The target was a carrier domain-containing protein from Actinomycetes. Its site was a patch of helices and loops where leucines and methionines lay beside a run of serines and several acidic side chains.

Target sequence: MTAPEAQVDTELRPRVVEAMTEVIARLSERDGPVTEDMDMADELGLSSSLGLELLLEVEERLGVQIDVENMRTDELRTVGQLATFIASHCRPW

The starting binder was an antibody Fv: VH: QVQLVQSGAEVKKPGASVKVSCKASGYTFTDSSINWVRQAPGQGLEWMGEILISSGITYYDEKFQGRVTMTRDTSISTAYMELSRLRSDDTAVYYCARSLLVIPLGADYWGQGTTVTVSS VL: DIQMTQSPSFLSASVGDRVTITCRASQSVRKGLAWYQQKPEKAPKRLIYKANILQSGVPSRFSGSGSGTEFTLTISSLQPEDFATYYCQQPLRLPPTFGQGTKLEIK

Folding the sequences together gives this model.
Amino acid sequence: MTAPEAQVDTELRPRVVEAMTEVIARLSERDGPVTEDMDMADELGLSSSLGLELLLEVEERLGVQIDVENMRTDELRTVGQLATFIASHCRPW
Amino acid sequence: QVQLVQSGAEVKKPGASVKVSCKASGYTFTDSSINWVRQAPGQGLEWMGEILISSGITYYDEKFQGRVTMTRDTSISTAYMELSRLRSDDTAVYYCARSLLVIPLGADYWGQGTTVTVSS
Amino acid sequence: DIQMTQSPSFLSASVGDRVTITCRASQSVRKGLAWYQQKPEKAPKRLIYKANILQSGVPSRFSGSGSGTEFTLTISSLQPEDFATYYCQQPLRLPPTFGQGTKLEIK
């Protein structure tokens, strides 16, 4: 499997994880913590509308635009995997 | 290439049920949700519900709650929508449409549509 | 539910014209708005998502703008193949809702 290489912004990634977990916890109304290992579809039940709201909230909180055109869904199952994608595929607002 | 291929046209009498299938190919089915949207003749688009393929969790518009059931069979990459207690105003084209779960962008790929005619 | 209202419902224009269709949401949907094109007897095709991001493969004469409650779709130079019905959709809040549609007829 090959794809265009993108560099992970290691300073940004912890901020993305924090924003994502906080937003997912609020939007999904979960009783437990949201962790990087959790599968967004299987464990968190994110519908397409909840996923869109997550995207918009993260962009707003961090002041970034997320480039979703190069997203490969077979590598983006967990919160941590999406955080890595965001930290390598966004630009300052 | 992503494709969604739906089952063929159906003619039903009031009170019956219809089950429409939507077979996906060209992507990892479990990474998606399938939305069902219908369109009555000469009318606009009406969202009916969504099924998250991996978990099987469903969301239905209240208008259809109690009459609609959305399911999937991941072994054959197929989603289903069943509508019961059909009325003449359920006559429409029924579409399945894919959304990606991770960063949903709306429905990016649509099936060809399944015409369901409900008449006495 | 968030009501989406398009205007105009019907539009007749000539090849080469600049065409603008508007969509208003009854509550803010931020940038959570998509635009679809539907030709007769065909499934809808997404043109634009996140209010202003052009779907890959869609001609650059299509553009979107807006945020919150008011959005526009613009075709900068209308082509014969742009004859279709156009729908906006908010996919942000359950239930997702569509505008009533704008039928664009080429003179």

Numbering is sequential along each chain; binder residues are marked heavy or light, and the rest are the target's. All structures and binding outcomes here were computed, not measured.

At the start, heavy CDR3 laid nonpolar side chains against M40, L52, L55, V68 and M71. Heavy CDR2 met D42, G45, S47 and S48, while basic light-chain residues paired with E57, E59 and E60.

Step 1 was heavy P104A, in CDR3, where the proline had rested against S48, G51 and L52. Scored against the starting design, its predicted binding was judged far better, and it became the running best. The alanine formed a backbone-to-backbone hydrogen bond with S48, and neighbouring heavy I103 took up G51 and L52, though a few contacts elsewhere were lost. Proline has no backbone NH and constrains a loop, so replacing it probably allowed a closer fit to S48.

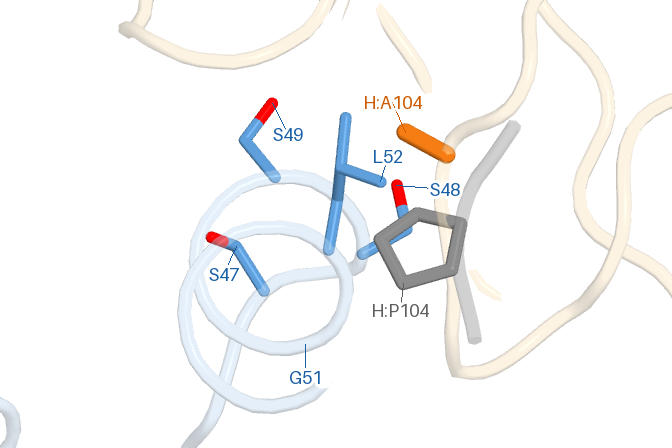
Heavy P104A, with the old side chain gray, the new one orange, and target residues including S48, G51 and L52 blue. Dashes in these pictures mark polar contacts in a single prediction; the discussion ignores those that don't recur across predictions.

Step 2 was heavy E50D/L101F. The CDR2 glutamate had hydrogen-bonded to S48, and the CDR3 leucine had touched R77. Predicted binding strength shrank, and the pair was dropped. The aspartate made no steady contact, perhaps being too short to reach S48, and the phenylalanine only grazed S48 and T73. Either could have been responsible.

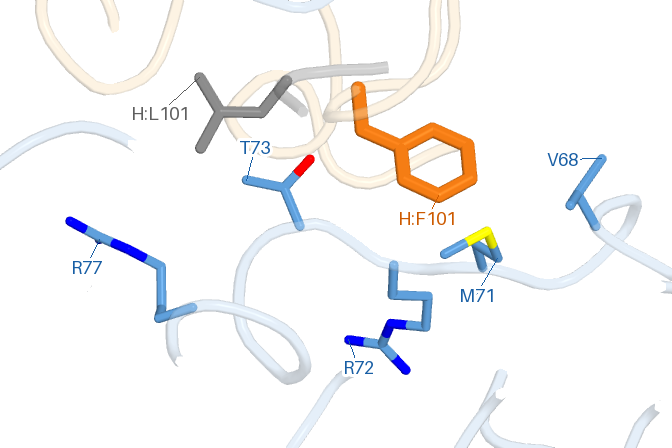
Heavy L101F with target M71, T73 and R77.

Step 3, heavy T30N, changed a CDR1 residue that only brushed R77. Against the running best, it was computed to be about equivalent and was not kept. Asparagine brushed R77 just as lightly, suggesting a position too peripheral to matter much.

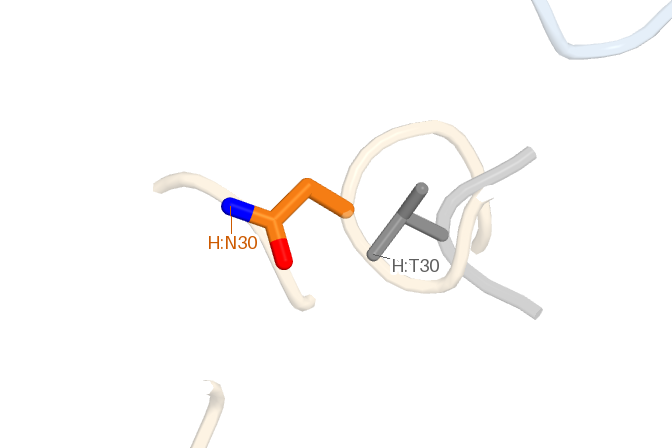
Heavy T30N, with no target residue near enough to draw.

Step 4 was heavy V102T/light P91L, one edit in each CDR3. The valine had lain loosely near S47, S48, G51, L52 and L76; the proline had touched L52 and made a backbone hydrogen bond to S49. With this pair, modelled binding improved, and both edits joined the running best. The threonine met M40 and hydrogen-bonded to the L76 backbone, as suits a side chain with both a methyl and a hydroxyl. The leucine kept the S49 bond but lost L52. This step alone could not divide the credit.

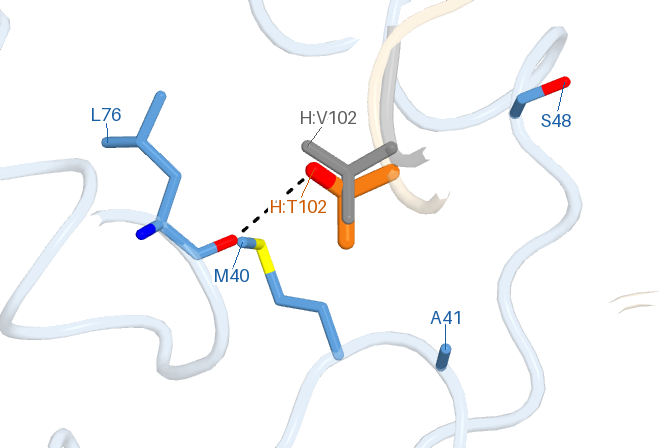
Heavy V102T with target M40, A41, S48 and L76.

Step 5 was heavy S55N/T102Y. The CDR2 serine had leaned on D42, while the threonine had held M40 and the L76 backbone. The prediction was a setback. Asparagine hydrogen-bonded to D42, and tyrosine spread over M40, A41, T73, L76 and R77 without the backbone bond. Heavy D31 lost its salt bridge to R77 and heavy L101 lost A41, so the large ring may have displaced its neighbours.

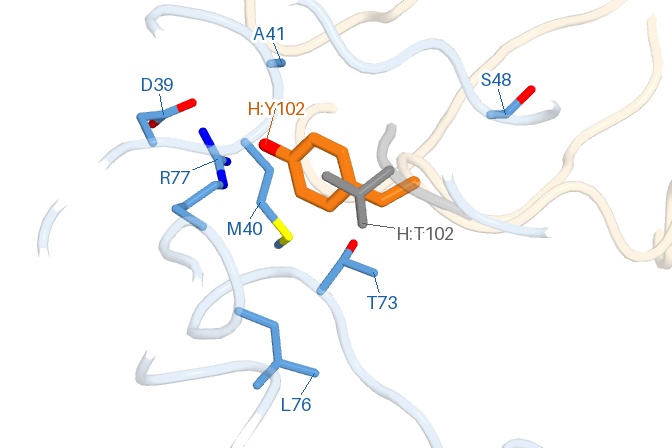
Heavy T102Y with target M40, A41, T73, L76 and R77.

Step 6, light R30S, replaced a CDR1 arginine that had touched L56 and formed salt bridges with E57 and E60. In a word, the prediction was neutral, and arginine stayed. Serine gave up both bridges and scarcely reached L56. Exposed charge pairs often gain little over their interactions with water, which may explain the tolerance.

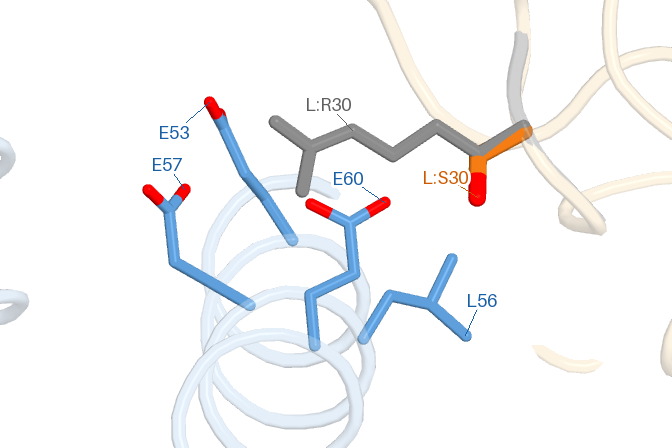
Light R30S with target L56, E57 and E60.

Step 7 was heavy D31T/Y59R. The CDR1 aspartate had contacted T73 and D74 and paired with R77; the CDR2 tyrosine had covered S47 and hydrogen-bonded to the G45 backbone. Beside the running best, the variant's computed binding was judged worse. Threonine still met T73 and D74, and arginine still met S47, but the R77 bridge and G45 bond were gone, as was the bond from heavy E50 to S48. Any of these polar losses could have contributed.

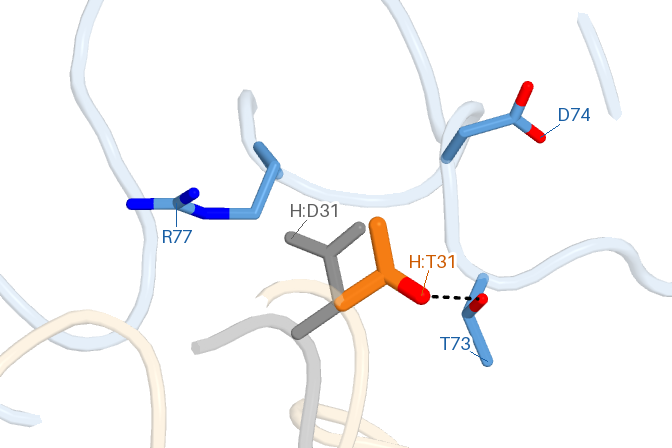
Heavy D31T with target T73, D74 and R77.

Step 8 was heavy I103P/light R93S, in the two CDR3 loops. The isoleucine had nestled among G51, L52, L55 and M71, and the arginine had formed a salt bridge with E53. Expected binding strength shrank sharply. Proline touched V68 and M71 instead, serine lost the bridge, and heavy A104 lost its backbone bond to S48. Proline plausibly distorted the central loop, although its effect was not separated from the lost charge.

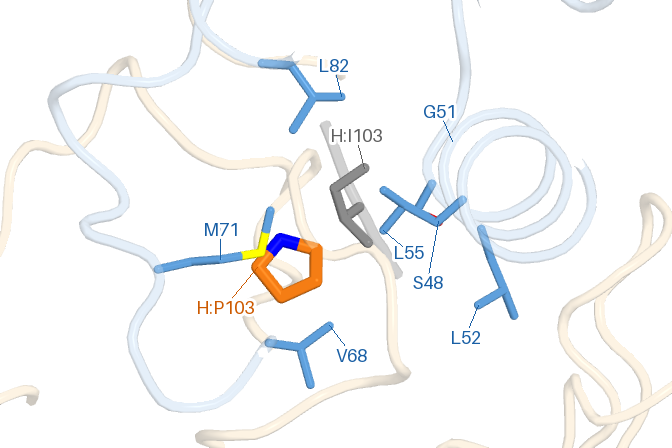
Heavy I103P with target G51, L52, L55, V68 and M71.

Step 9, heavy L105V/light L92Y, changed two CDR3 leucines, the heavy one lying against V68 and the light one against L52 and E53. Versus the running best, the model rated it far weaker. Valine lost V68, and tyrosine kept E53 but traded L52 for a hydrogen bond to E57. Heavy T102 also lost its bond to L76. New contacts appeared elsewhere, but apparently could not make up for these losses.

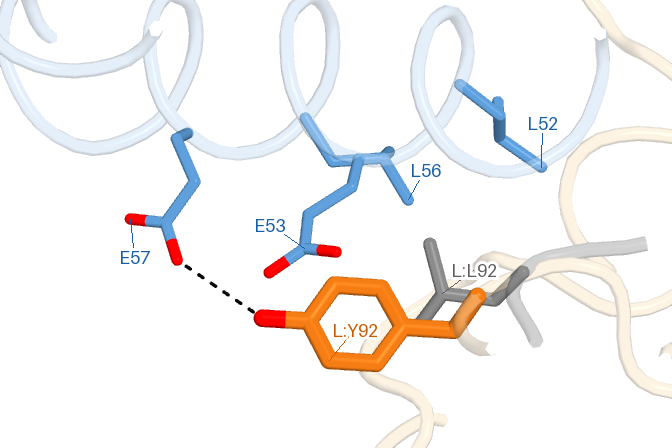
Light L92Y with target L52, E53, L56 and E57.

Step 10 was heavy L100N/light G32D. The CDR3 leucine had rested on T73, and the CDR1 glycine had sat just within reach of L52 and L56. With these edits, predicted binding weakened greatly. The complex could not be modelled with confidence, so no contacts explained the result. One possibility was that aspartate fitted poorly beside two leucines on an already acidic surface.

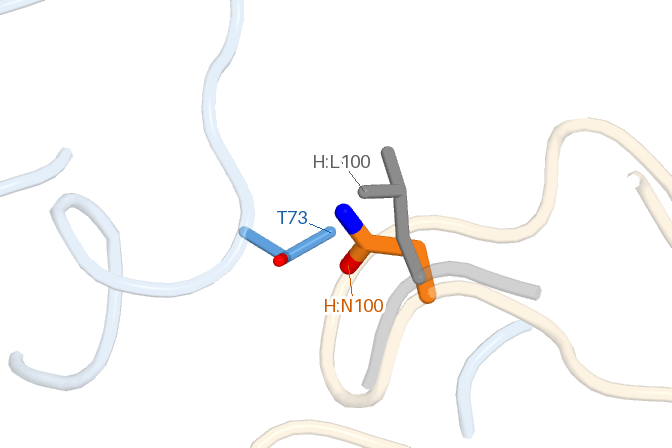
Heavy L100N with target T73.

Step 11, light L94I, altered a CDR3 leucine that had contacted S49. By prediction it was a wash, and leucine stayed. Isoleucine only skimmed S47 and S49, suggesting that close nonpolar contact with these serines added little at this position.

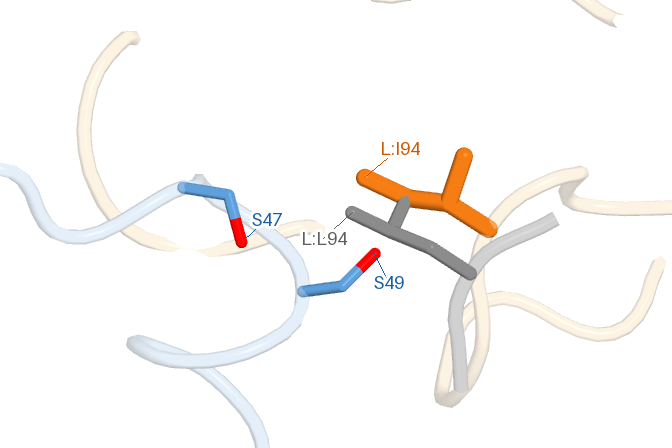
Light L94I with target S47 and S49.

Step 12 was heavy S54F/light L91W. The CDR2 serine had hydrogen-bonded to D42, and the leucine's backbone to S49. The computed verdict, in a word, was worse. Phenylalanine lay against D42 and R77 with no hydrogen bond, while tryptophan preserved the S49 bond. Heavy L101 lost A41 and light K50 lost V68. Denying a carboxylate its hydroxyl partner may have been costly, as may the bulk of either ring.

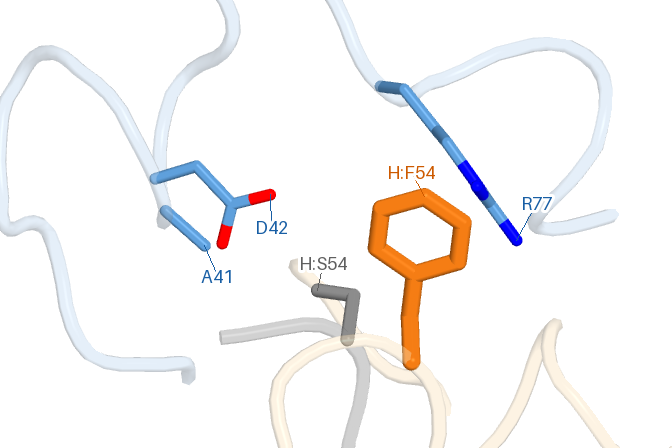
Heavy S54F with target A41, D42 and R77.

Step 13 tried heavy S55N alone, at the serine resting on D42. Its predicted binding was judged about equal to that of the running best, and it was not carried forward. Asparagine hydrogen-bonded to D42 and the A41 backbone, perhaps merely replacing bonds to water. Its harmlessness here pointed to heavy T102Y as the likely cause of the decline in step 5.

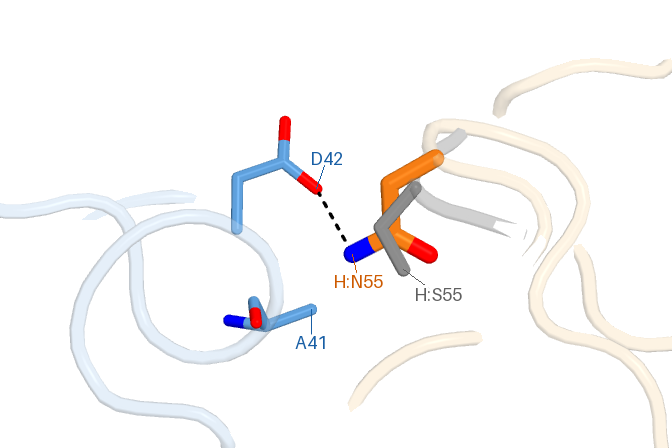
Heavy S55N with target A41 and D42.

Step 14, heavy T102V, restored valine where threonine had touched M40 and bonded to the L76 backbone. Modelled binding strength persisted, and threonine remained in the running best. Valine fitted against both M40 and L76, so a small branched shape seemed to matter more than the hydroxyl. This implied that light P91L had supplied much of the gain in step 4, though its own contacts did not show why.

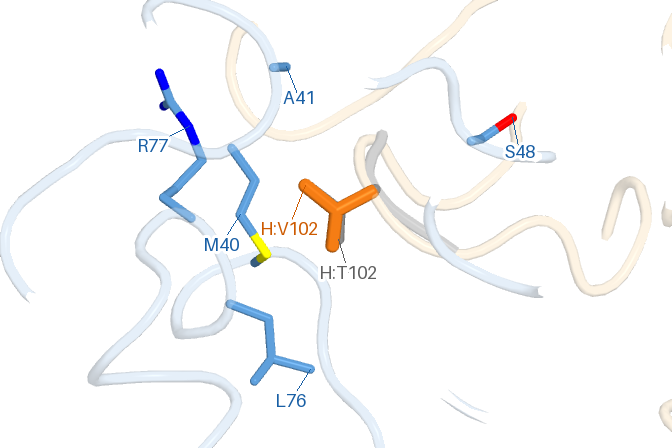
Heavy T102V with target M40, A41 and L76.

Step 15 was heavy S55R/L101F. The serine had contacted D42, and the leucine A41 and R77. Against the running best, the prediction was weaker. Both replacements kept those partners, with no salt bridge from the arginine, but heavy I103 lost G51 and light K50 lost V68. Extra bulk may have shifted the fit. Heavy L101F had now appeared in two setbacks, but never alone, so it remained only a suspect.

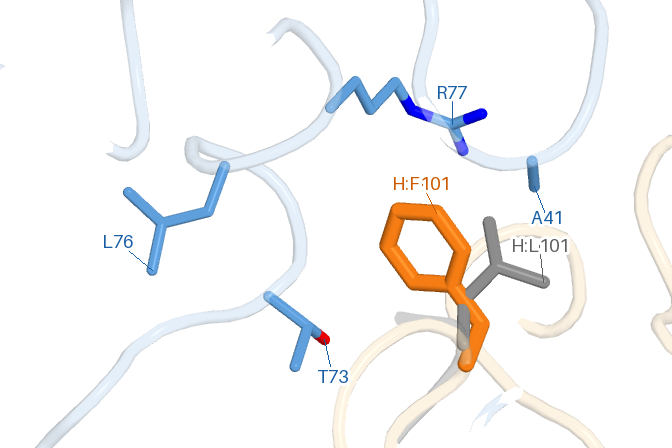
Heavy L101F with target A41, T73, L76 and R77.

Step 16, light R30K, returned to the arginine that touched L56 and paired with E57 and E60. With lysine, predicted binding held steady, and the edit was not kept. All those contacts survived, as might be expected of another long, positive side chain. Since serine had also served, the position appeared permissive.

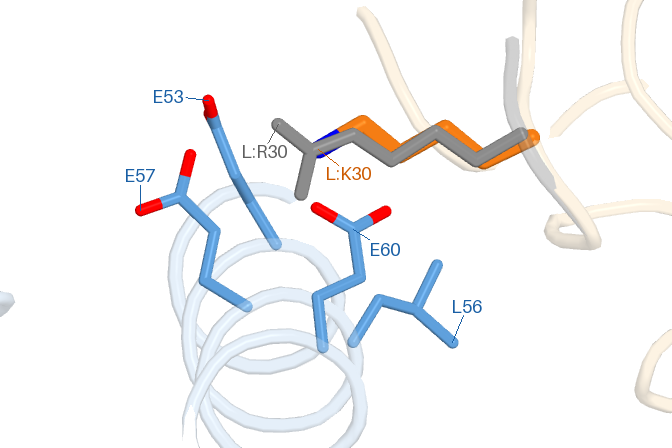
Light R30K with target L56, E57 and E60.

Step 17, heavy E50F, replaced the glutamate that hydrogen-bonded to S48. It was predicted to be a large setback. No reliable bound arrangement emerged, leaving the cause uncertain. A phenyl ring cannot accept that bond and may have crowded the serines. Aspartate had also lost the bond in step 2, consistent with a need for both reach and polarity.

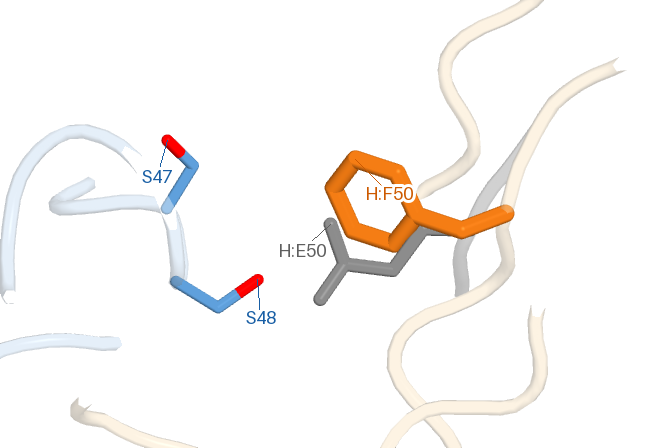
Heavy E50F with target S47 and S48.

The best design overall was the one from step 4, carrying heavy V102T/heavy P104A/light P91L. Its predicted binding was far better than that of the start, with moderate confidence in the modelled interface.

Final sequence: VH: QVQLVQSGAEVKKPGASVKVSCKASGYTFTDSSINWVRQAPGQGLEWMGEILISSGITYYDEKFQGRVTMTRDTSISTAYMELSRLRSDDTAVYYCARSLLTIALGADYWGQGTTVTVSS VL: DIQMTQSPSFLSASVGDRVTITCRASQSVRKGLAWYQQKPEKAPKRLIYKANILQSGVPSRFSGSGSGTEFTLTISSLQPEDFATYYCQQLLRLPPTFGQGTKLEIK

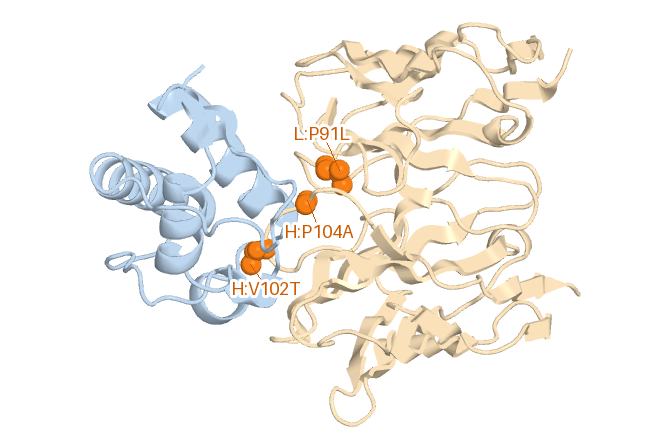
The whole final complex, with the target pale blue, the binder pale orange, and side chains that differ from the start as orange spheres.

For this target, the predictions favored an interface centred on heavy CDR3. The clearest preference was alanine over proline at heavy 104, with its backbone bonded to S48. Heavy 102 suited a small branched residue, threonine or valine, beside M40 and L76, and leucine appeared preferable to proline at light 91. Paired edits suggested, less firmly, keeping aliphatic side chains at heavy L100, L101, I103 and L105 and at light L92, together covering A41, L52, L55, V68, M71 and T73.

Around that core, the predictions favored glutamate at heavy 50 for S48 and, again from paired edits, heavy D31 for R77, heavy S54 for D42, heavy Y59 for G45 and light R93 for E53. Heavy 30, light 30 and light 94 tolerated the changes tried, and heavy 55 accepted asparagine. The predictions argued against aromatic rings at heavy 50 and 102 and, more tentatively, against rings at heavy 54 and 101 or light 91 and 92, proline at heavy 103, and an acid at light 32. Extra contacts alone did not ensure better predicted binding; preserving the fit of the central loop seemed to count for more.